# A helical minibinder on an Alicyclobacillaceae response regulator

The surface covered by the binder combined one face of a helix near the target's N-terminus with a loop and the start of a later helix. The target was a DNA-binding response regulator from Alicyclobacillaceae, possibly just one domain of it, and the binder was a 64-residue, two-helix miniprotein. All structures and binding effects described here were computed, not measured.

Target sequence: MRVLLVEDEPGLIEFLTLELELQGVAVDVAPDGESGLALAREHPYDLLLVDIMLPGMNGIELCQAVRMFSNVPLIMLTARGSVADRVDGLNAGADDYLVKPFAIEELWARMRALRRRHEASSTTFRFGETTVQMDLHRVVYRGQDVDLTAREYDLLVYLLRHVNQTCSRNDLLERVWGFHTPGDTNVVDVYIGYLRQKLDPERKYIKTVRGQGYRLEVHDESP

Starting binder: MSRSRRRRLERLMRRTIRRLRRLIRRLIRRFRRSGRINRSSYRRIRDLSRYLQRFVRDLRRRIR

A model of the two together, with the target as the first chain:
């Protein structure tokens, strides 16, 4: 796990760096919001630890700026613990917060829990009564495991990666079947039919876009 | 402040003091193996000691 710590207090920096390194965490440090934003843009961190009280760009502003390009797990460190303060931090886009002074064991537990939740969210997709766990190559429909062929699974995953976007028959043939000479796209239509029979018999989610191709339509952020 | 919250803060203080003492001792052992105190290692001990002082001060304000 690689973590960016954005904190200006030298003693807290040293304390957190040493404690997290004992857990096998690689820690990069930024002493202010501007350098923290630059590092967050340059490197894909697994988690950010951001103090609200930073010189220059404060931690709330930093969180807002990071959210313009990343959903990286982010915990705010704050001296303020009221319900209103927690809501303000979360409305800025933080995933969690921790009131100072805090136990290192609590910080570590929150870091691990948030990382697990983020990883599950990035590899688990839901539409209708279907759940897809990409890390397990597992598809569940109405609470029961569904066996997909390798091709059916690859087609489903491609549609999920382009959710709410129209995928042309030729793109699907090339990207899922690896064919470089488009000519017979009927196999795409057949396999869409197989997916519909197994996962979307009412055709509510896998849509035909006439003259263009197919689209998986969902409100995935609103689950 | 509730009695439960006060006891929790007191336990937090004691645990953190023990952890900071352990970290400082680890840094001091590294100095002794090198044969001389370098400025980077001295700065790290100073910074941890200052954090301990501030941490205790902040908790004492909350416990009152």
């Amino acid at each position: 796990m690689r973590v960016l710590l954005v904190e200006d207090e030298p003693g807290l920096i040293e304390f957190l760096t040493l404690e997290l390194e004992l857990q096998g965490v690689a820690v990069d440090v930024a002493p202010d919001g501007e350098s923290g934003l630059a590092l967050a843009r340059e490197h894909p961190y697994d988690l950010l630890l951001v103090d609200i009280m930073l010189p220059g760009m404060n931690g709330i502003e930093l969180c807002q700026a990071v959210r313009m390009f990343s959903n990286v797990p982010l915990i705010m460190l704050t001296a303020r613990g009221s319900v209103a303060d927690r809501v303000d931090g979360l409305n800025a886009g933080a995933d969690d917060y921790l009131v100072k002074p805090f136990a290192i064991e609590e910080l570590w537990a929150r870091m691990r829990a948030l990382r697990r939740r983020h990883e599950a969210s990035s590899t688990t997709f839901r539409f209708g009564e279907t759940t897809v766990q990409m890390d397990l190559h597992r598809v569940v429909y109405r609470g029961q495991d569904v066996d997909l062929t390798a091709r059916e699974y690859d087609l489903l995953v491609y549609l999920l990666r382009h959710v709410n976007q129209t995928c042309s028959r030729n793109d699907l043939l090339e990207r899922v079947w690896g064919f470089h000479t488009p000519g017979d796209t009927n196999v795409v239509d057949v396999y869409i039919g197989y997916l519909r029979q197994k996962l979307d018999p009412e055709r509510k989610y896998i849509k035909t876009v006439r003259g263009q191709g197919y689209r998986l339509e969902v409100h995935d952020e609103s689950p | 402040m509730s009695r439960s919250r006060r006891r929790r803060l007191e336990r937090l203080m004691r645990r953190t003091i023990r952890r900071l003492r352990r970290l400082i001792r680890r840094l001091i052992r590294r100095f002794r193996r090198s044969g001389r105190i370098n400025r980077s290692s001295y700065r790290r001990i100073r910074d941890l000691s200052r954090y301990l002082q501030r941490f205790v001060r902040d908790l004492r304000r909350r416990i009152r």

The target offered hydrophobic side chains at Phe15, Leu18 and Leu22, loop residues Pro101 to Ala103, and acids at Glu9, Glu14, Glu19 and Glu105. Each variant was built on the best design so far, called the parent sequence, and compared with it.

## The second helix, from the Pro101 loop to Pro10

The first variant combined Arg54→Lys, Val56→Ile and Arg62→Ile in the binder's second helix, and was predicted to come out behind the parent sequence. Arg54 had formed a salt bridge with the target's Glu9, Arg62 had hydrogen-bonded to the backbone of target Lys100, and Val56 had no stable partner. Isoleucine cannot supply that side-chain hydrogen bond, which may have mattered, but the variant could not be placed reliably and no single edit could be blamed.

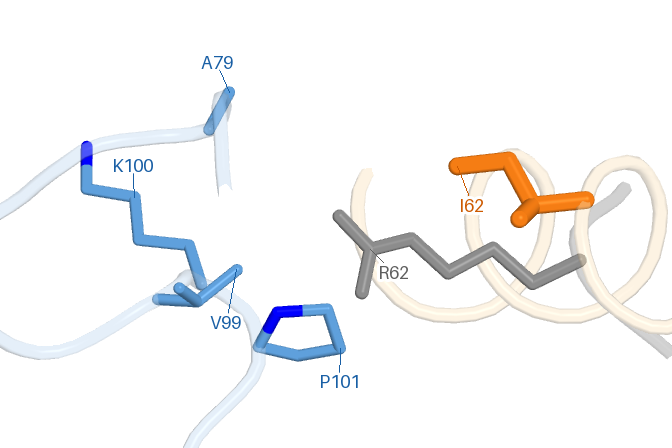
Arg62→Ile near target Ala79, Val99, Lys100 and Pro101, with the variant laid onto the earlier pose, the old side chain gray, the new one orange and target residues blue. In every panel, a dashed line is a polar contact in that particular model; the text goes by what most predictions agree on, which may be fewer bonds.

With Asp47→Asn and Arg54→Lys, predicted binding came out stronger than for the parent sequence. Asn47 rested on the target's Pro10, as aspartate had. Lys54 still touched target Glu9 but without the salt bridge, and binder Asp58 gained contact with target Pro101. Removing a negative charge near the target's Glu14 plausibly helped, although the two edits were not separated. Both were carried forward.

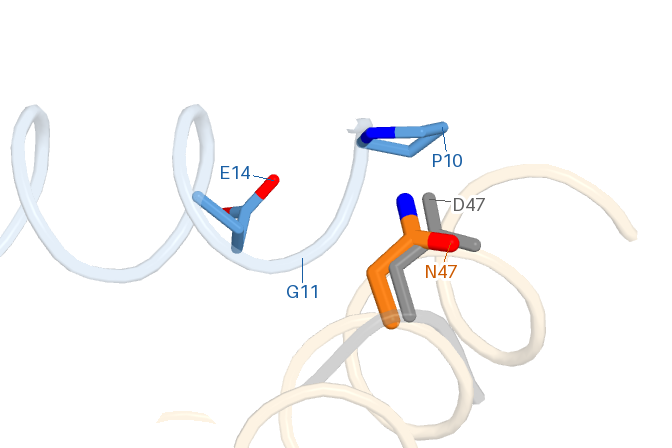
Asp47→Asn beside target Pro10, Gly11 and Glu14.

Judged against this new parent sequence, the Asn47→Ser variant had a looser predicted hold. Serine still reached the target's Pro10, but binder Leu48 next door lost touch with target Leu18. The shorter side chain may have supported this stretch of helix less well.

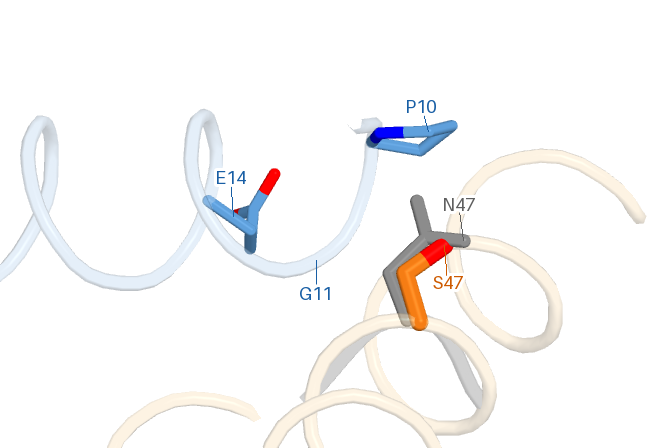
Asn47→Ser beside target Pro10, Gly11 and Glu14.

Asn47→His was expected to fall far behind the parent sequence. Where asparagine had lain against the target's Pro10, histidine gave no dependable binding geometry. A rigid ring may be hard to accommodate so close to the start of the target helix.

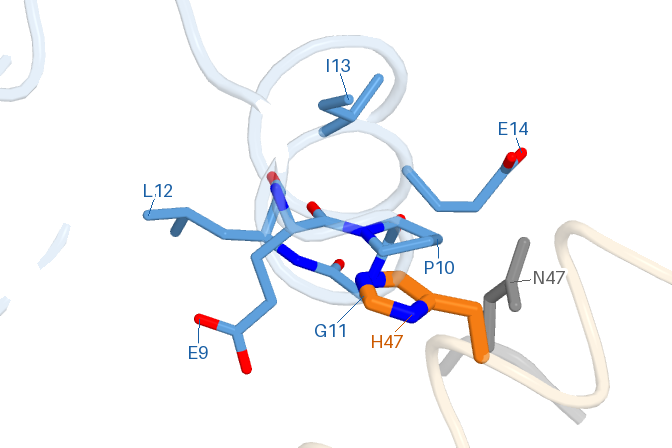
Asn47→His, laid onto the earlier pose, beside target residues Glu9 through Glu14.

## The face around Gly11 and Phe15

With Tyr51→Phe, also in the second helix, computed binding was about equal to that of the parent sequence. Either ring covered the target's Gly11, Leu12 and Phe15, suggesting that the hydroxyl added little. Elsewhere, binder Arg19 and Arg62 gained packing against target Glu19 and Pro101 respectively, while binder Leu27 left target Leu18. Tyrosine was kept.

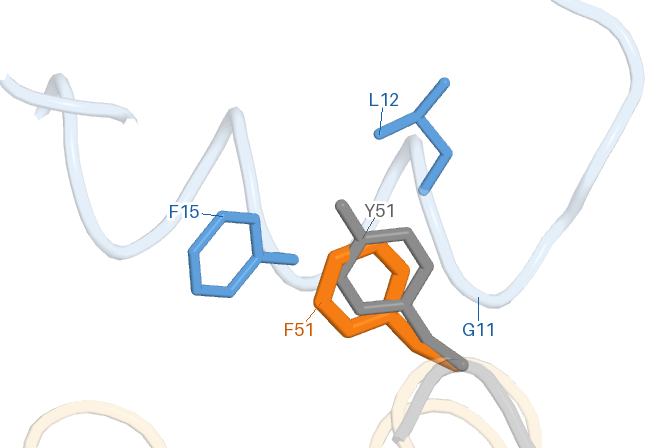
Tyr51→Phe against target Gly11, Leu12 and Phe15.

The next variant carried Leu12→Pro in the first helix with Arg44→Tyr and Leu48→Phe in the second, and its modelled hold was far looser than that of the parent sequence. The binder's Leu12 had touched target Ala103, Arg44 had paired with target Glu14, and Leu48 had nestled against target Glu14, Phe15 and Leu18. No reliable complex emerged. Proline disrupts helices, tyrosine lacks the positive charge and phenylalanine needs more room, so any of the three could have contributed.

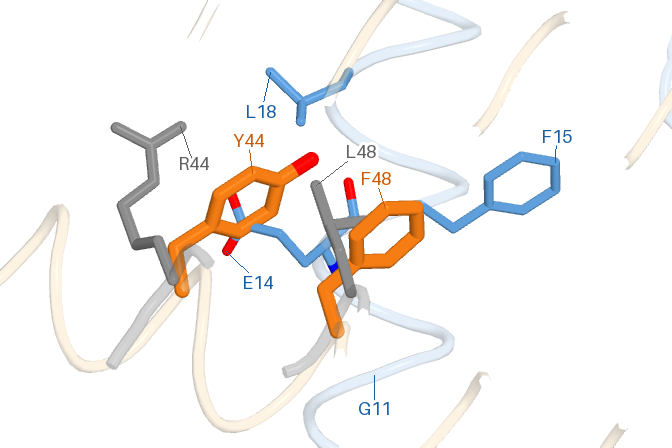
Leu48→Phe and Arg44→Tyr, laid onto the earlier pose, near target Gly11, Glu14, Phe15 and Leu18.

## The rim at Pro10 and Glu14

Asn47→Arg was predicted to finish behind the parent sequence. Arginine kept the contact with the target's Pro10 and added a salt bridge to Glu14. Binder Arg62 also reached target Pro101, while Leu27 lost target Leu18. The new ion pair may have been worth little because binder Arg44 already served that glutamate, but the contacts did not fully explain the decline. Asparagine stayed.

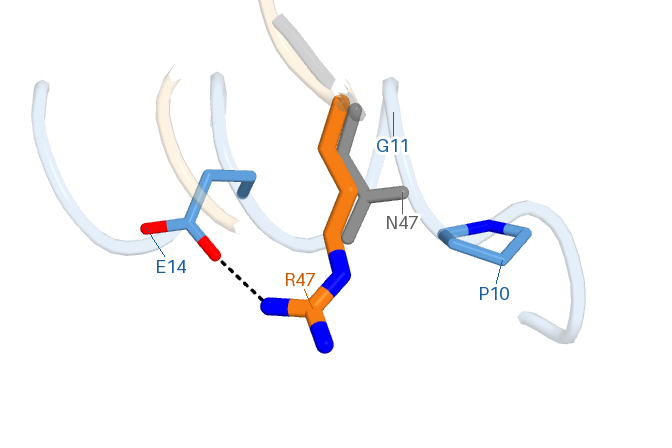
Asn47→Arg beside target Pro10, Gly11 and Glu14.

## The first helix and the Pro101 loop

With Met13→Tyr, binding was computed to be stronger than for the parent sequence. Methionine had made no lasting contact, whereas tyrosine lay against the target's Pro101, a favorable pairing of an aromatic face with a proline ring. The binder's Leu12 gained target Pro101 and Phe102, and Thr16 gained Phe15. In the second helix, Asp58 and Leu59 let go of target Pro101, and Lys54 stopped packing against Glu9. The first helix seemed to have taken over much of the loop, and Tyr13 was carried forward.

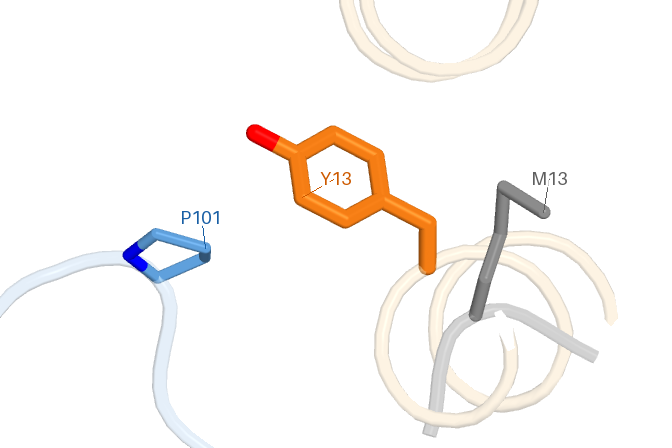
Met13→Tyr beside target Pro101.

Against that parent sequence, the variant with Arg15→Lys and Leu20→Phe had a much looser predicted grip. Lys15 formed a salt bridge with the target's Glu105, which arginine had only grazed, and Phe20 met target Phe15 as leucine had. Binder Arg30, Lys54 and Asp58 picked up target Glu21, Glu9 and Pro101 respectively. However, binder Tyr13 lost Pro101, and Leu12 lost both Pro101 and Phe102. The bulkier Phe20 may have levered the first helix off the loop, though neither edit was tried alone.

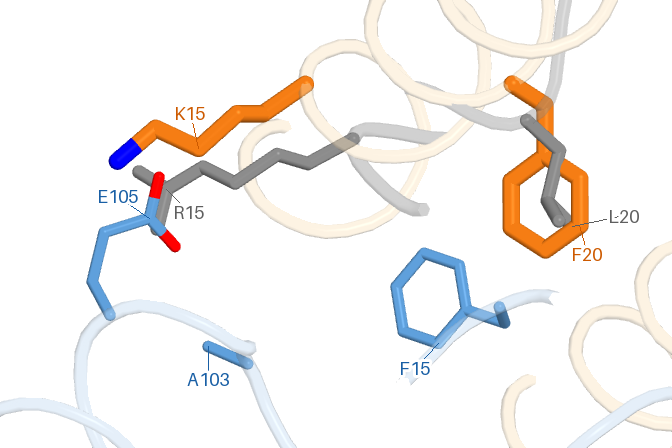
Arg15→Lys and Leu20→Phe near target Phe15, Ala103 and Glu105.

## Along Glu14, Leu18 and Leu22

Tyr13→Val together with Arg44→Phe was expected to come out far behind the parent sequence. The first edit removed the ring on the target's Pro101. The second removed an arginine that lay along target Glu14 and Leu18 and paired with the acid. The variant found no trustworthy pose, and the two losses could not be weighed separately.

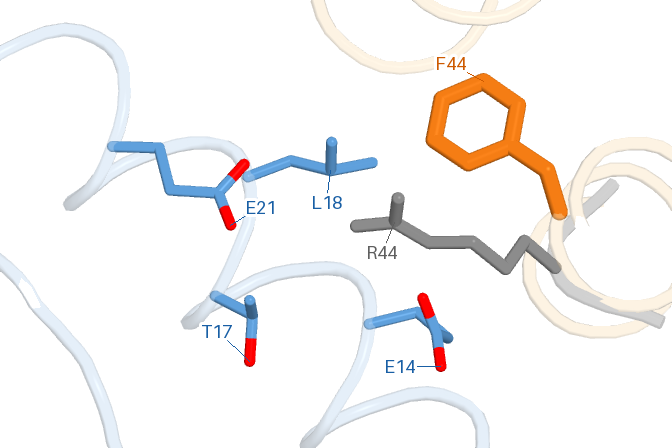
Arg44→Phe, laid onto the earlier pose, near target Glu14, Thr17, Leu18 and Glu21.

With Arg44→Tyr alone, predicted binding was far weaker than for the parent sequence. Arginine's contacts with the target's Glu14 and Leu18 gave way to an uncertain placement of the whole binder. Its flexible stem can pack while its charged tip meets the acid, and an uncharged ring presumably could not do both. This also offered a possible explanation for the two earlier variants with an aromatic residue here.

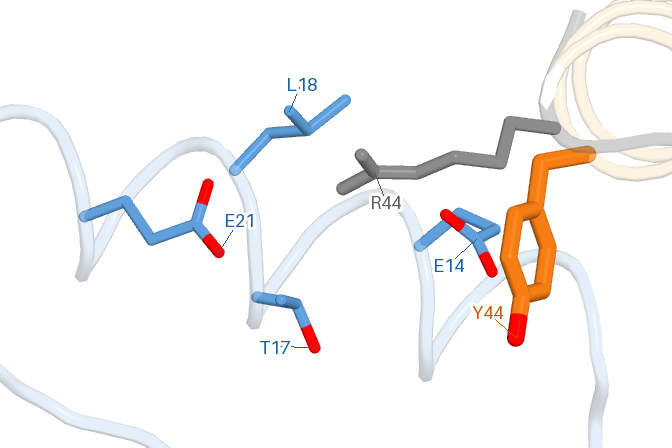
Arg44→Tyr, laid onto the earlier pose, near target Glu14, Thr17, Leu18 and Glu21.

Judged against the parent sequence, the Arg26→Met variant had a firmer modelled hold. This first-helix arginine had leaned on the target's Leu22, and methionine only brushed Leu18 and Leu22. Since the contact was so light, the benefit may have come from taking a charge away from a hydrophobic patch. Met26 was carried forward.

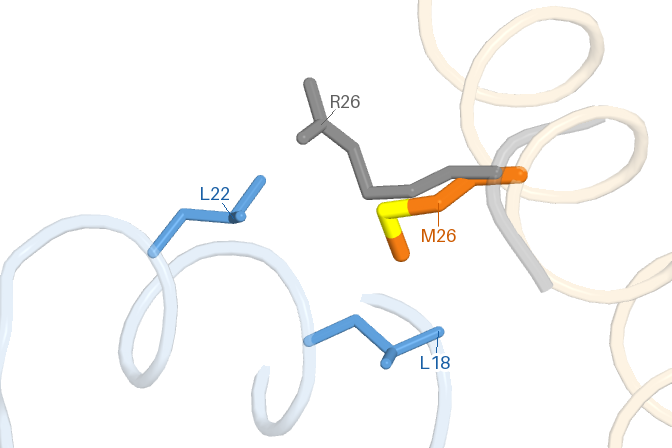
Arg26→Met near target Leu18 and Leu22.

Leu48→Gln was predicted to land well behind the parent sequence. Leucine had sat against the target's Glu14, Phe15 and Leu18, and with glutamine the complex could no longer be modelled with confidence. Burying a polar amide there was probably costly. Together with the earlier, confounded phenylalanine variant, this suggested a site suited to a medium-sized aliphatic side chain.

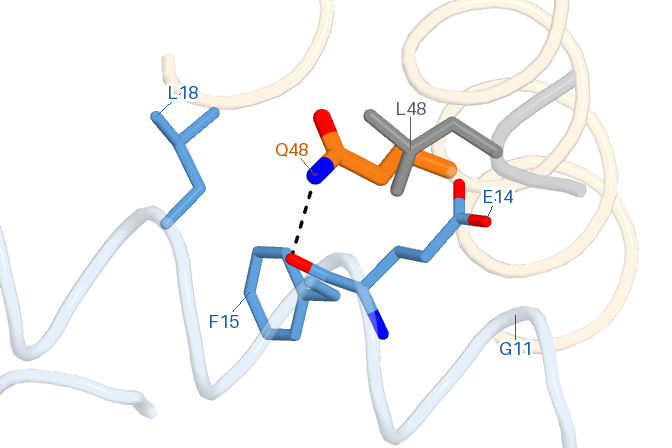
Leu48→Gln, laid onto the earlier pose, near target Gly11, Glu14, Phe15 and Leu18.

## Outside the contact surface

With Arg5→Glu in the first helix and Ile45→Val and Leu59→Tyr in the second, computed binding came out stronger than for the parent sequence. None of these positions engaged the target consistently before or after, so contacts did not explain the gain. An effect on the binder's own fold or charge balance was possible. All three were carried forward.

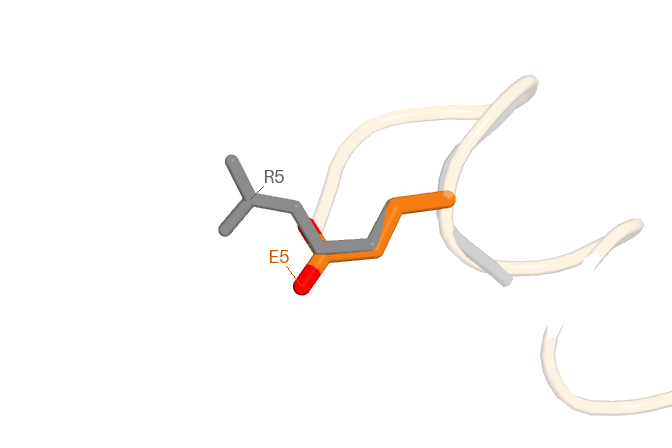
Arg5→Glu, with the old binder laid onto the new pose and no target residue close enough to draw.

Relative to that parent sequence, the Leu9→Glu variant had a looser predicted hold. Neither residue at this first-helix position of the binder made a persistent target contact. Leucine may have helped stabilize the binder itself, but the interface offered no explanation, and the edit was dropped.

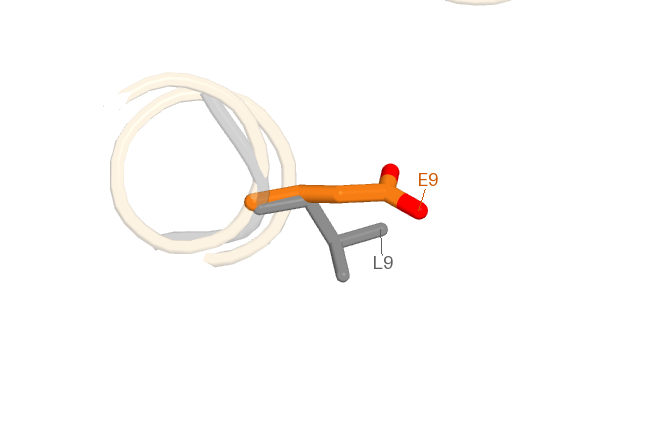
Leu9→Glu in the binder, with no target residue close enough to draw.

## The resulting complex

The best design carried Arg5→Glu, Met13→Tyr, Arg26→Met, Ile45→Val, Asp47→Asn, Arg54→Lys and Leu59→Tyr. It was predicted to bind far better than the starting design, with a confidently modelled interface.

Final binder: MSRSERRRLERLYRRTIRRLRRLIRMLIRRFRRSGRINRSSYRRVRNLSRYLQKFVRDYRRRIR

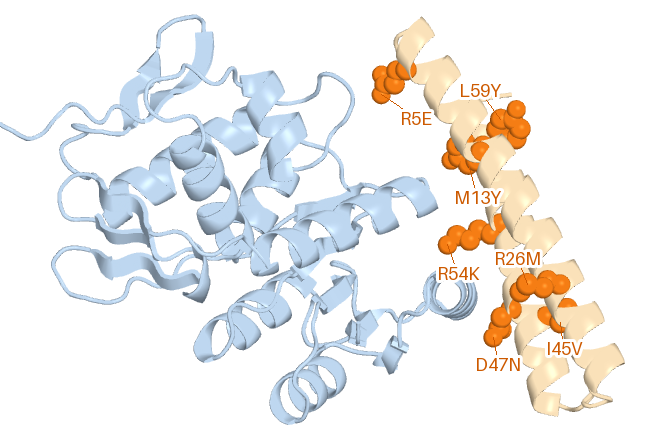
The whole final complex, with the target pale blue, the binder pale orange and side chains that differ from the start as orange spheres.

## What this surface asks of a binder

The predictions favored a hydrophobic center over the target's Phe15 and Leu18, supplied by binder Thr16, Leu20, Leu23, Leu27 and Leu48, with an uncharged Met26 beside target Leu22. Tyrosine or phenylalanine served at binder position 51, over target Gly11. The target's Pro101 loop was covered by binder Leu12, Tyr13 and Phe55, and the aromatic ring at 13 was a clear predicted gain.

Around that center, the models favored basic residues facing the acids. Binder Arg44 on target Glu14 had the most direct support, while the final complex also paired binder Arg15 with Glu105, Arg19 with Glu19 and Glu105, and Lys54 with Glu9. Beside target Pro10, asparagine at binder position 47 outperformed serine, arginine and especially histidine.

The predictions argued against an aromatic residue at binder position 44, a polar one at 48 and an acid at 9. They also gave little reason to pursue extra salt bridges at the expense of packing, particularly the first helix's contact with the Pro101 loop.